Mutating a minibinder against a Herbaspirillum LprI-like protein

The target is a lysozyme inhibitor LprI-like N-terminal domain-containing protein from Herbaspirillum.

Target sequence: MKALLRSLSLLGALLVLGSQAAQAADCTKAATQAEMNACASQTLTQSDADLNATYMAYRDKLDRARQNELREVQLAWLKYRDLSCRFESAASAGGSVAATVRQTCLAEKTRQRTDELKALAGCQEGDVACVR

Starting binder sequence: MIDALYDAFDQLIYLLLTRRSFESPESIEEALEELLEAADEDEEAFEEAAKEDEELERSKDDEEAEFDDLREGIREIIEDLREEAQ

Co-folded model of the target and the binder:
Amino acid sequence: MKALLRSLSLLGALLVLGSQAAQAADCTKAATQAEMNACASQTLTQSDADLNATYMAYRDKLDRARQNELREVQLAWLKYRDLSCRFESAASAGGSVAATVRQTCLAEKTRQRTDELKALAGCQEGDVACVR
Amino acid sequence: MIDALYDAFDQLIYLLLTRRSFESPESIEEALEELLEAADEDEEAFEEAAKEDEELERSKDDEEAEFDDLREGIREIIEDLREEAQ
């Protein structure tokens, strides 16, 4: 009786530990196609959110005329990202990894754009691209 | 008033950024057309308020230009979405 109850408690503790390990989703451990697709989608979602937060924070420091100019640049960049990633992923079209390749491309371009906006917002002396 | 419309416009740009294959370009276009209607309504409300507020009347030309710029930006995106759908 006591040994059986202790075995159930240890099994319950092992399940809890397993759940915590399973909750540690790590893109470096994606092995199946489904895991790789989910990881690419999650990365793109995070990159989009990071860009939007960076864009809004920088926009809020600008007057209306500069905000309008930044918006026009952002719209042109969005078109560039879409066309560029369609072009770069064309070789994988019709394959099972096509969505993962495209989403990875989108995330990479998005991260690069976020870095560009952070550099503009960080304005350093001697930087000719400094916009205020 | 106009600030809120520009905020809504920038939020729609975020939806364009996060658009996935299951999202319809038509639903984004409809939201942009609703924003155009809201800009018309808000400009009418501003113009009525400016009749009774000297500070608003002094800014009238600048505000009307901002409404025009907003509508022009929205219309360009709608046109681009329609071209992509063809």

All structures and binding effects here are model predictions, and experiments might show otherwise.

1. Problem: In the binder's first helix, Y6 lies against the target's R64 and R71, and Y14 against its N52. Is Y6V/Y14Q expected to enhance or reduce affinity? Solution: It is expected to reduce it, so the starting design remains the running best. The variant cannot be placed reliably on the target. Losing broad aromatic surfaces may be the cause, though neither mutation is tested alone.

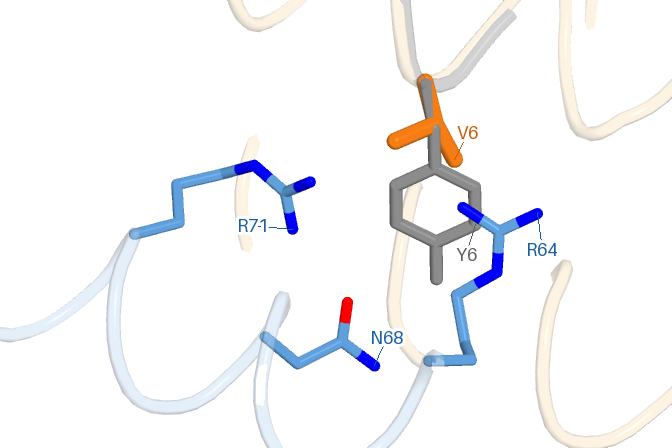
Y6V near the target's R64, N68 and R71, with the variant laid onto the earlier pose, the old side chain gray, the new one orange and target residues blue. Here and below, any dashes link polar atoms that lie close in one sampled model; only those that persist from model to model count as bonds in the text.

2. Problem: Binder Y14 rests on the target's N52, while E84, in the third helix, sits near the target's like-charged D82. In what direction, if any, would Y14F/E84F move predicted binding? Solution: Downward, and the pair is dropped. No dependable pose emerges. Any relief of charge repulsion may be outweighed by losing the tyrosine hydroxyl or exposing a greasy ring.

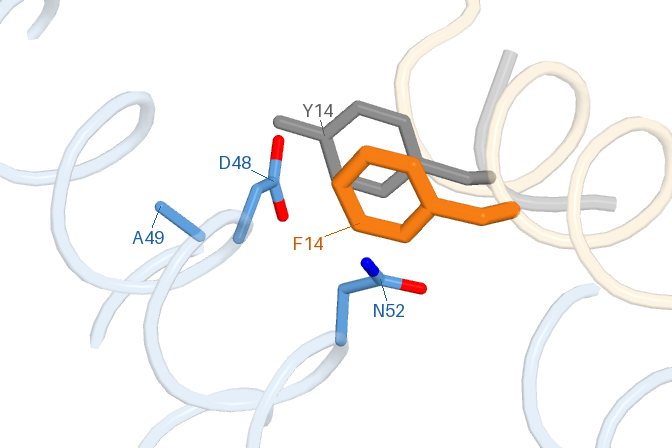
Y14F beside the target's D48, A49 and N52.

3. Problem: Binder D10 hydrogen-bonds to the target's Y55, touches M56 and forms salt bridges with R59 and R71. Binder L17 contacts the target's D48, L51, W77, L78 and R81. Could you say whether D10W/L17H weakens or strengthens the modelled grip? Solution: Neither; it is essentially unchanged, and the running best stands. The pose shifts, with W10 hydrogen-bonding to N52 and lying against Y55, R71 and Q74, while H17 touches only L78. The indole's contacts may compensate for those lost.

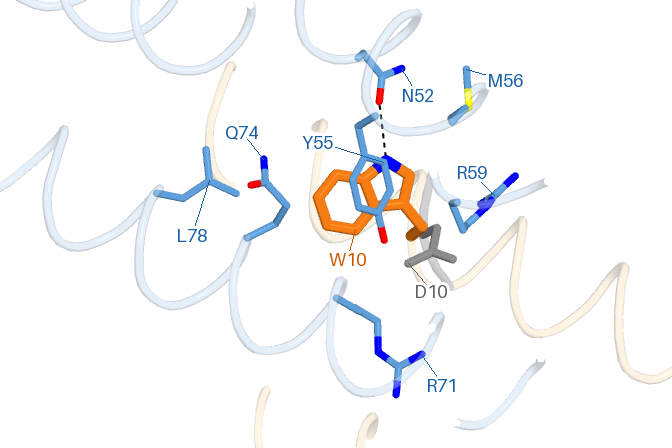
D10W among the target's N52, Y55, R59, R71 and Q74, with the old binder laid onto the new pose.

4. Problem: In the first helix, binder L16 grazes the target's L78, and T18 leans on its D48. Indicate whether L16F/T18D raises, lowers or preserves predicted binding. Solution: It lowers it, and is discarded. The variant's position is uncertain. An aspartate beside D48 would plausibly be repelled, although the bulkier F16 could also contribute.

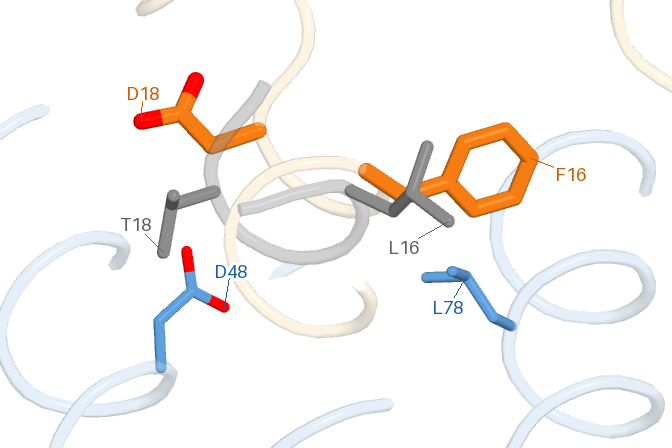
T18D and L16F near the target's D48 and L78, with the variant laid onto the earlier pose.

5. Problem: Binder L17 sits among the target's D48, L51, W77, L78 and R81, with a backbone hydrogen bond to R81. F22, in a binder loop, makes no lasting target contact. Is L17Q/F22R expected to enhance or reduce affinity? Solution: It is expected to enhance it greatly, and becomes the running best. Q17 hydrogen-bonds to D48, including its backbone, and keeps the L78 contact and the R81 bond. Binder Y14 now also touches D48, while D10 stops lying against R59 but retains the salt bridge. An amide probably suits this partly polar site better than leucine, though R22, still without steady contact, may help indirectly.

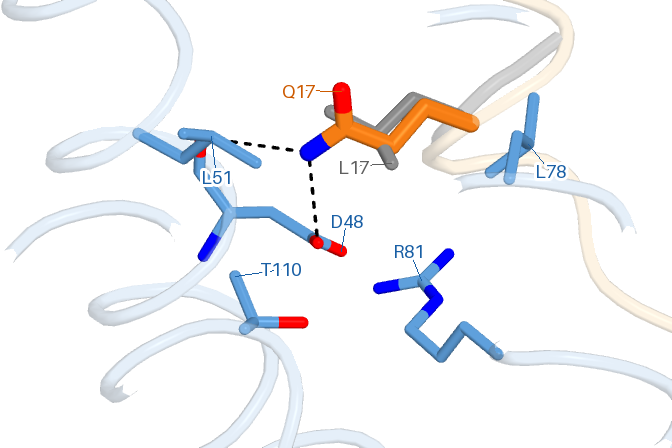
L17Q among the target's D48, L51, L78 and R81, with the old binder laid onto the new pose.

6. Problem: Binder I13 lies against the target's R71 and L75, and I77 meets the same L75 from the third helix. In what direction, if any, would I13Y/I77Q move predicted binding? Solution: Sharply downward, so neither is kept. No credible pose is found. The isoleucines probably form a hydrophobic patch around L75 that a large phenol and a polar amide together disrupt.

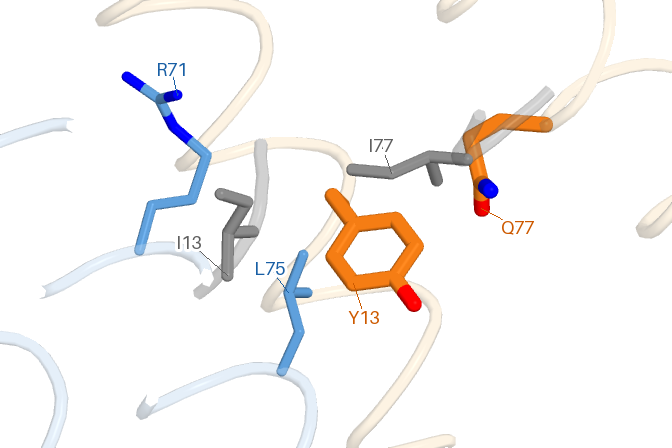
I13Y and I77Q beside the target's R71 and L75.

7. Problem: Binder Y6 rests on the target's R64 and R71, and Q17 hydrogen-bonds to its D48 and R81. Does Y6E/Q17R weaken or strengthen the modelled grip? Solution: It weakens it greatly, and the running best stands. The binding position becomes unclear. Although both new charges look complementary, E6 gives up an aromatic face, and R17 may be too long or too near the target's R81.

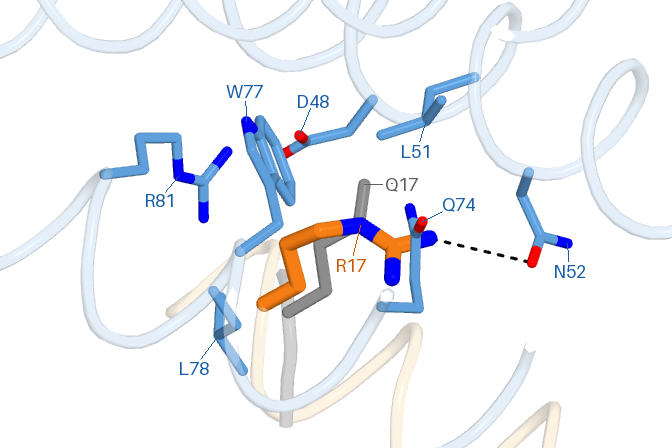
Q17R among the target's D48, L51, W77, L78 and R81.

8. Problem: Binder Q11 only brushes the target's M56, while Y14 covers its D48 and N52. Indicate whether Q11D/Y14F raises, lowers or preserves predicted binding. Solution: It lowers it, and is set aside. D11 and F14 touch the same residues as before, so the contacts do not explain the loss. Y14F also appears in variant 2, hinting that the hydroxyl is useful beside these polar residues.

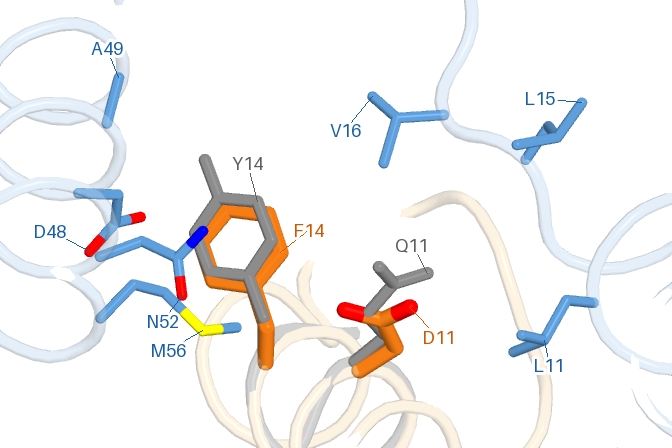
Y14F and Q11D near the target's D48, N52 and M56.

9. Problem: Binder Q17 bonds to the target's D48 and touches L78. L35, in the binder's second helix, contacts the target's L10, outside the main site. Is Q17W/L35F expected to enhance or reduce affinity? Solution: It is expected to reduce it severely, and is not carried forward. The variant has no trustworthy pose. Tryptophan probably crowds the space glutamine fits, and F35 might disturb the binder's own helices.

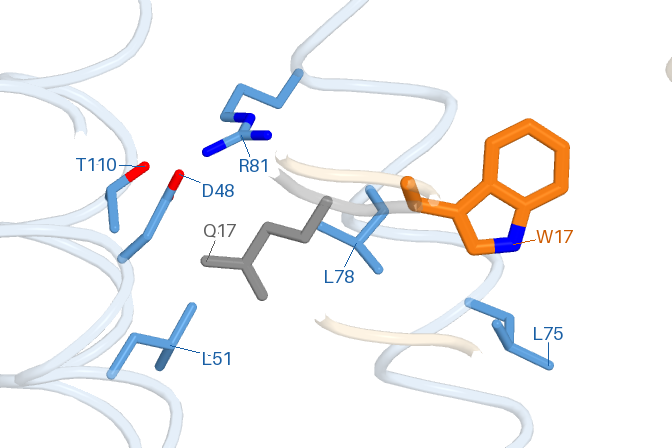
Q17W among the target's D48, L51, L78 and R81.

10. Problem: Binder L5, early in the first helix, skims the target's S7, while I77 rests against its L75. In what direction, if any, would L5K/I77K move predicted binding? Solution: Steeply downward, leaving the running best in place. No pose can be assigned with confidence. As in variant 6, a polar residue at 77 accompanies a large loss, suggesting that L75 needs a nonpolar partner, though K5 may share the blame.

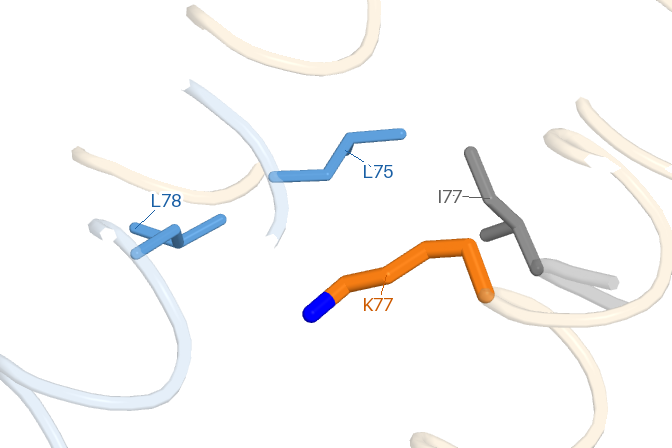
I77K beside the target's L75 and L78.

11. Problem: Binder I13 contacts the target's R71 and L75, and D69, in the third helix, just reaches its N68. Could you say whether I13Y/D69H weakens or strengthens the modelled grip? Solution: It weakens it greatly, and is dropped. The pose shifts: Y13 hydrogen-bonds to the target's Q74 and touches L78, while H69 hydrogen-bonds to its E72. The binder loses its D10 contact with M56, Y14 contact with D48 and E66 salt bridge with R64, and its E84 approaches the like-charged D82. Tyrosine may be too large for isoleucine's place, which also fits variant 6.

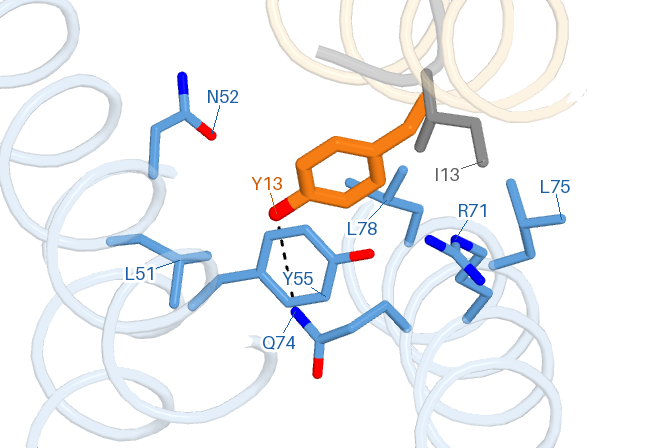
I13Y among the target's R71, Q74, L75 and L78.

12. Problem: Binder D10 bonds to the target's Y55, R59 and R71, and neighboring Q11 grazes its M56. Indicate whether D10Y/Q11P raises, lowers or preserves predicted binding. Solution: It lowers it drastically, so the running best stays. The variant finds no settled pose. The salt bridges are forfeited, but variant 3 tolerates an aromatic at 10, so proline distorting the first helix is a likely contributor.

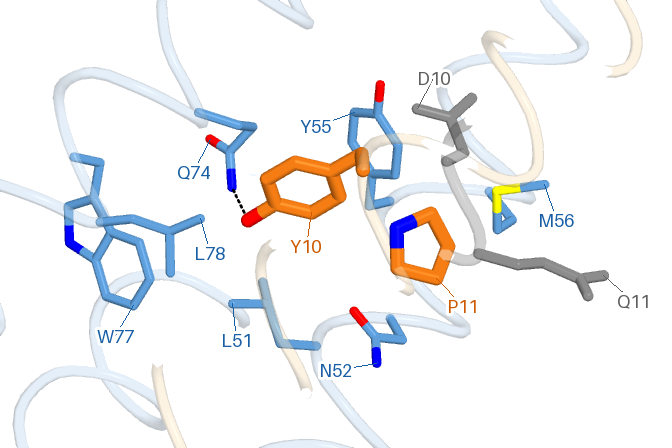
D10Y and Q11P near the target's N52, Y55 and M56.

13. Problem: Binder L12 touches the target's L14, outside the main site, and E66, in the third helix, forms a salt bridge with its R64. Is L12F/E66Q expected to enhance or reduce affinity? Solution: It is expected to reduce it, and is discarded. F12 has no lasting contact, while Q66 stays against R64 through a hydrogen bond. Binder D10 gains contact with the target's R59, and Y14 with its A49. Losing the charge pair with little new surface in return may be costly, as may the change at 12.

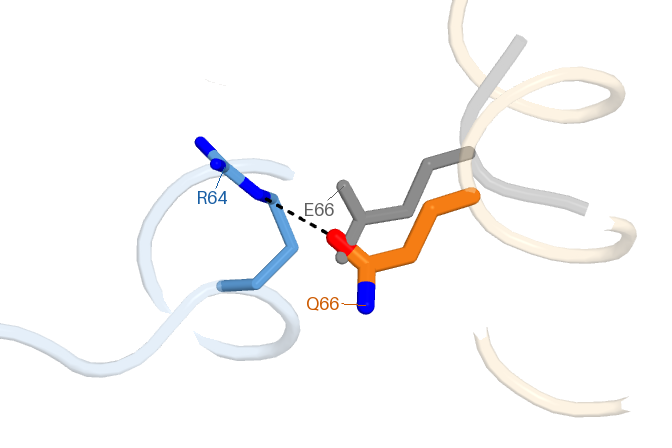
E66Q beside the target's R64.

14. Problem: R20, in a binder loop, lies along the target's L44 and hydrogen-bonds to its T45. E37, in the second helix, brushes the target's R6. In what direction, if any, would R20L/E37V move predicted binding? Solution: Downward, and neither is kept. L20 touches the target's L106 instead, and V37 makes no steady contact. The lost T45 bond may matter, or valine may destabilize its helix.

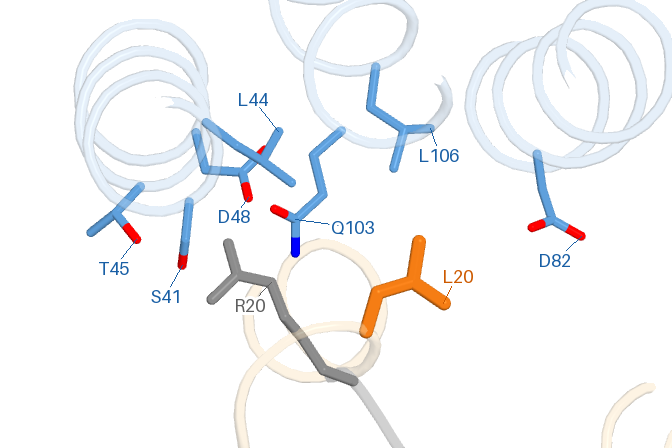
R20L near the target's L44, T45 and L106.

15. Problem: Binder Q17 hydrogen-bonds to the target's D48, while A65, in the third helix, has no regular target contact. Does Q17T/A65V weaken or strengthen the modelled grip? Solution: It weakens it greatly, and the running best stands. T17 keeps the L78 contact and the backbone bond to R81 but loses D48, and V65 still makes no lasting contact. Threonine is probably too short to replace glutamine, though both new residues also favor helices less.

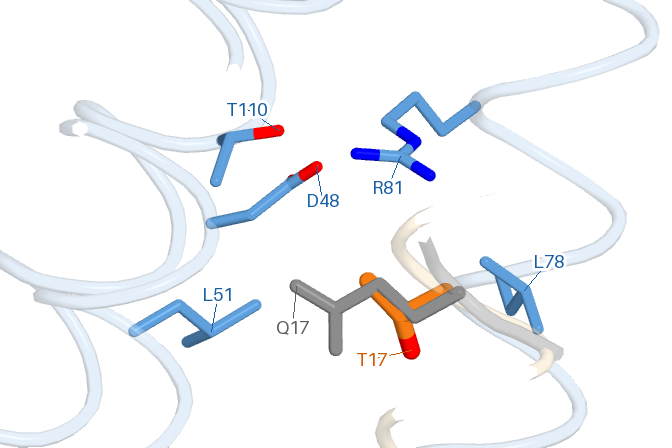
Q17T among the target's D48, L78 and R81.

16. Problem: Binder E66 lies against the target's R64 and forms a salt bridge with it. G73, in the same helix, makes no steady target contact. Indicate whether E66Y/G73S raises, lowers or preserves predicted binding. Solution: It raises it, giving a new running best. In a shifted pose, Y66 covers R64 and N68, and binder E63 takes up a salt bridge with R64. Binder Y6 moves from R64 to N68, and D10 loses M56. The ring plausibly supplies surface that Q66 could not, while S73, still without steady contact, may stabilize the helix.

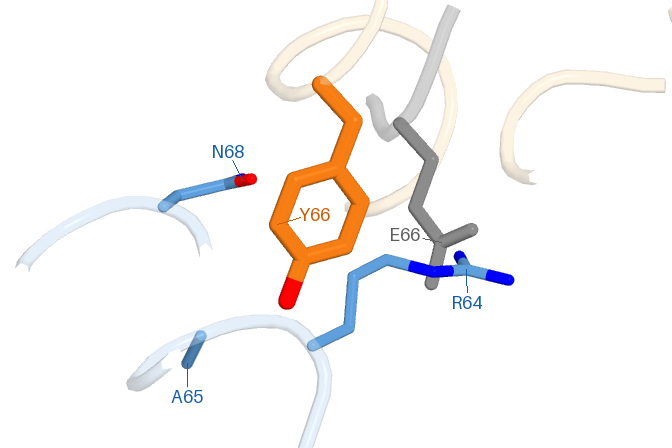
E66Y beside the target's R64, A65 and N68.

The overall best design carries L17Q/F22R/E66Y/G73S. It is predicted to bind far better than the start, with a confidently modelled interface.

Final binder sequence: MIDALYDAFDQLIYLLQTRRSRESPESIEEALEELLEAADEDEEAFEEAAKEDEELERSKDDEEAYFDDLRESIREIIEDLREEAQ

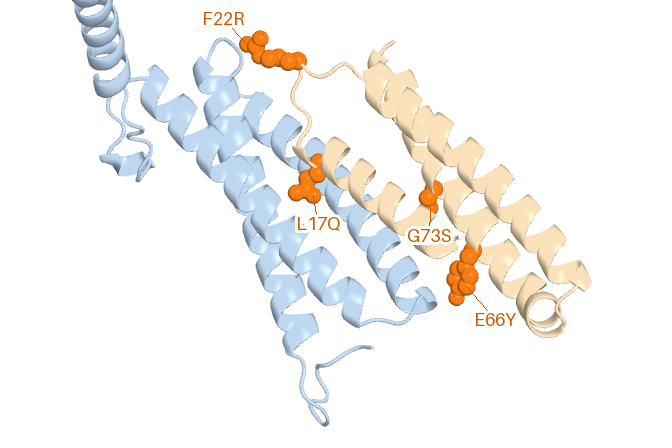
The whole final complex, with the target pale blue, the binder pale orange and the side chains that differ from the start as orange spheres.

What does this target want from a binder? Because every variant pairs mutations, the preferences at single positions are inferences. Along the first helix, the predictions favor glutamine at 17 to hydrogen-bond with the target's D48, tyrosine at 14 against D48 and N52, and an uncharged T18 beside D48. They favor compact hydrophobic side chains at binder 13 and 77, joining F9 around the target's L75, and aromatic rings at binder 6 and 66 along its R64, N68 and R71.

Acidic binder residues complete the modelled interface: D3 and E63 pair with the target's R64, D7 with R59, D10 with R59 and R71, and D80 with K79. Binder R20 adds a hydrogen bond to T45. Position 10 may also accept tryptophan in a different pose. The predictions argue against arginine, tryptophan or threonine at 17, tyrosine at 13, polar residues at 77, replacing Y6 or Y14, an acid at 18, and proline within the first helix.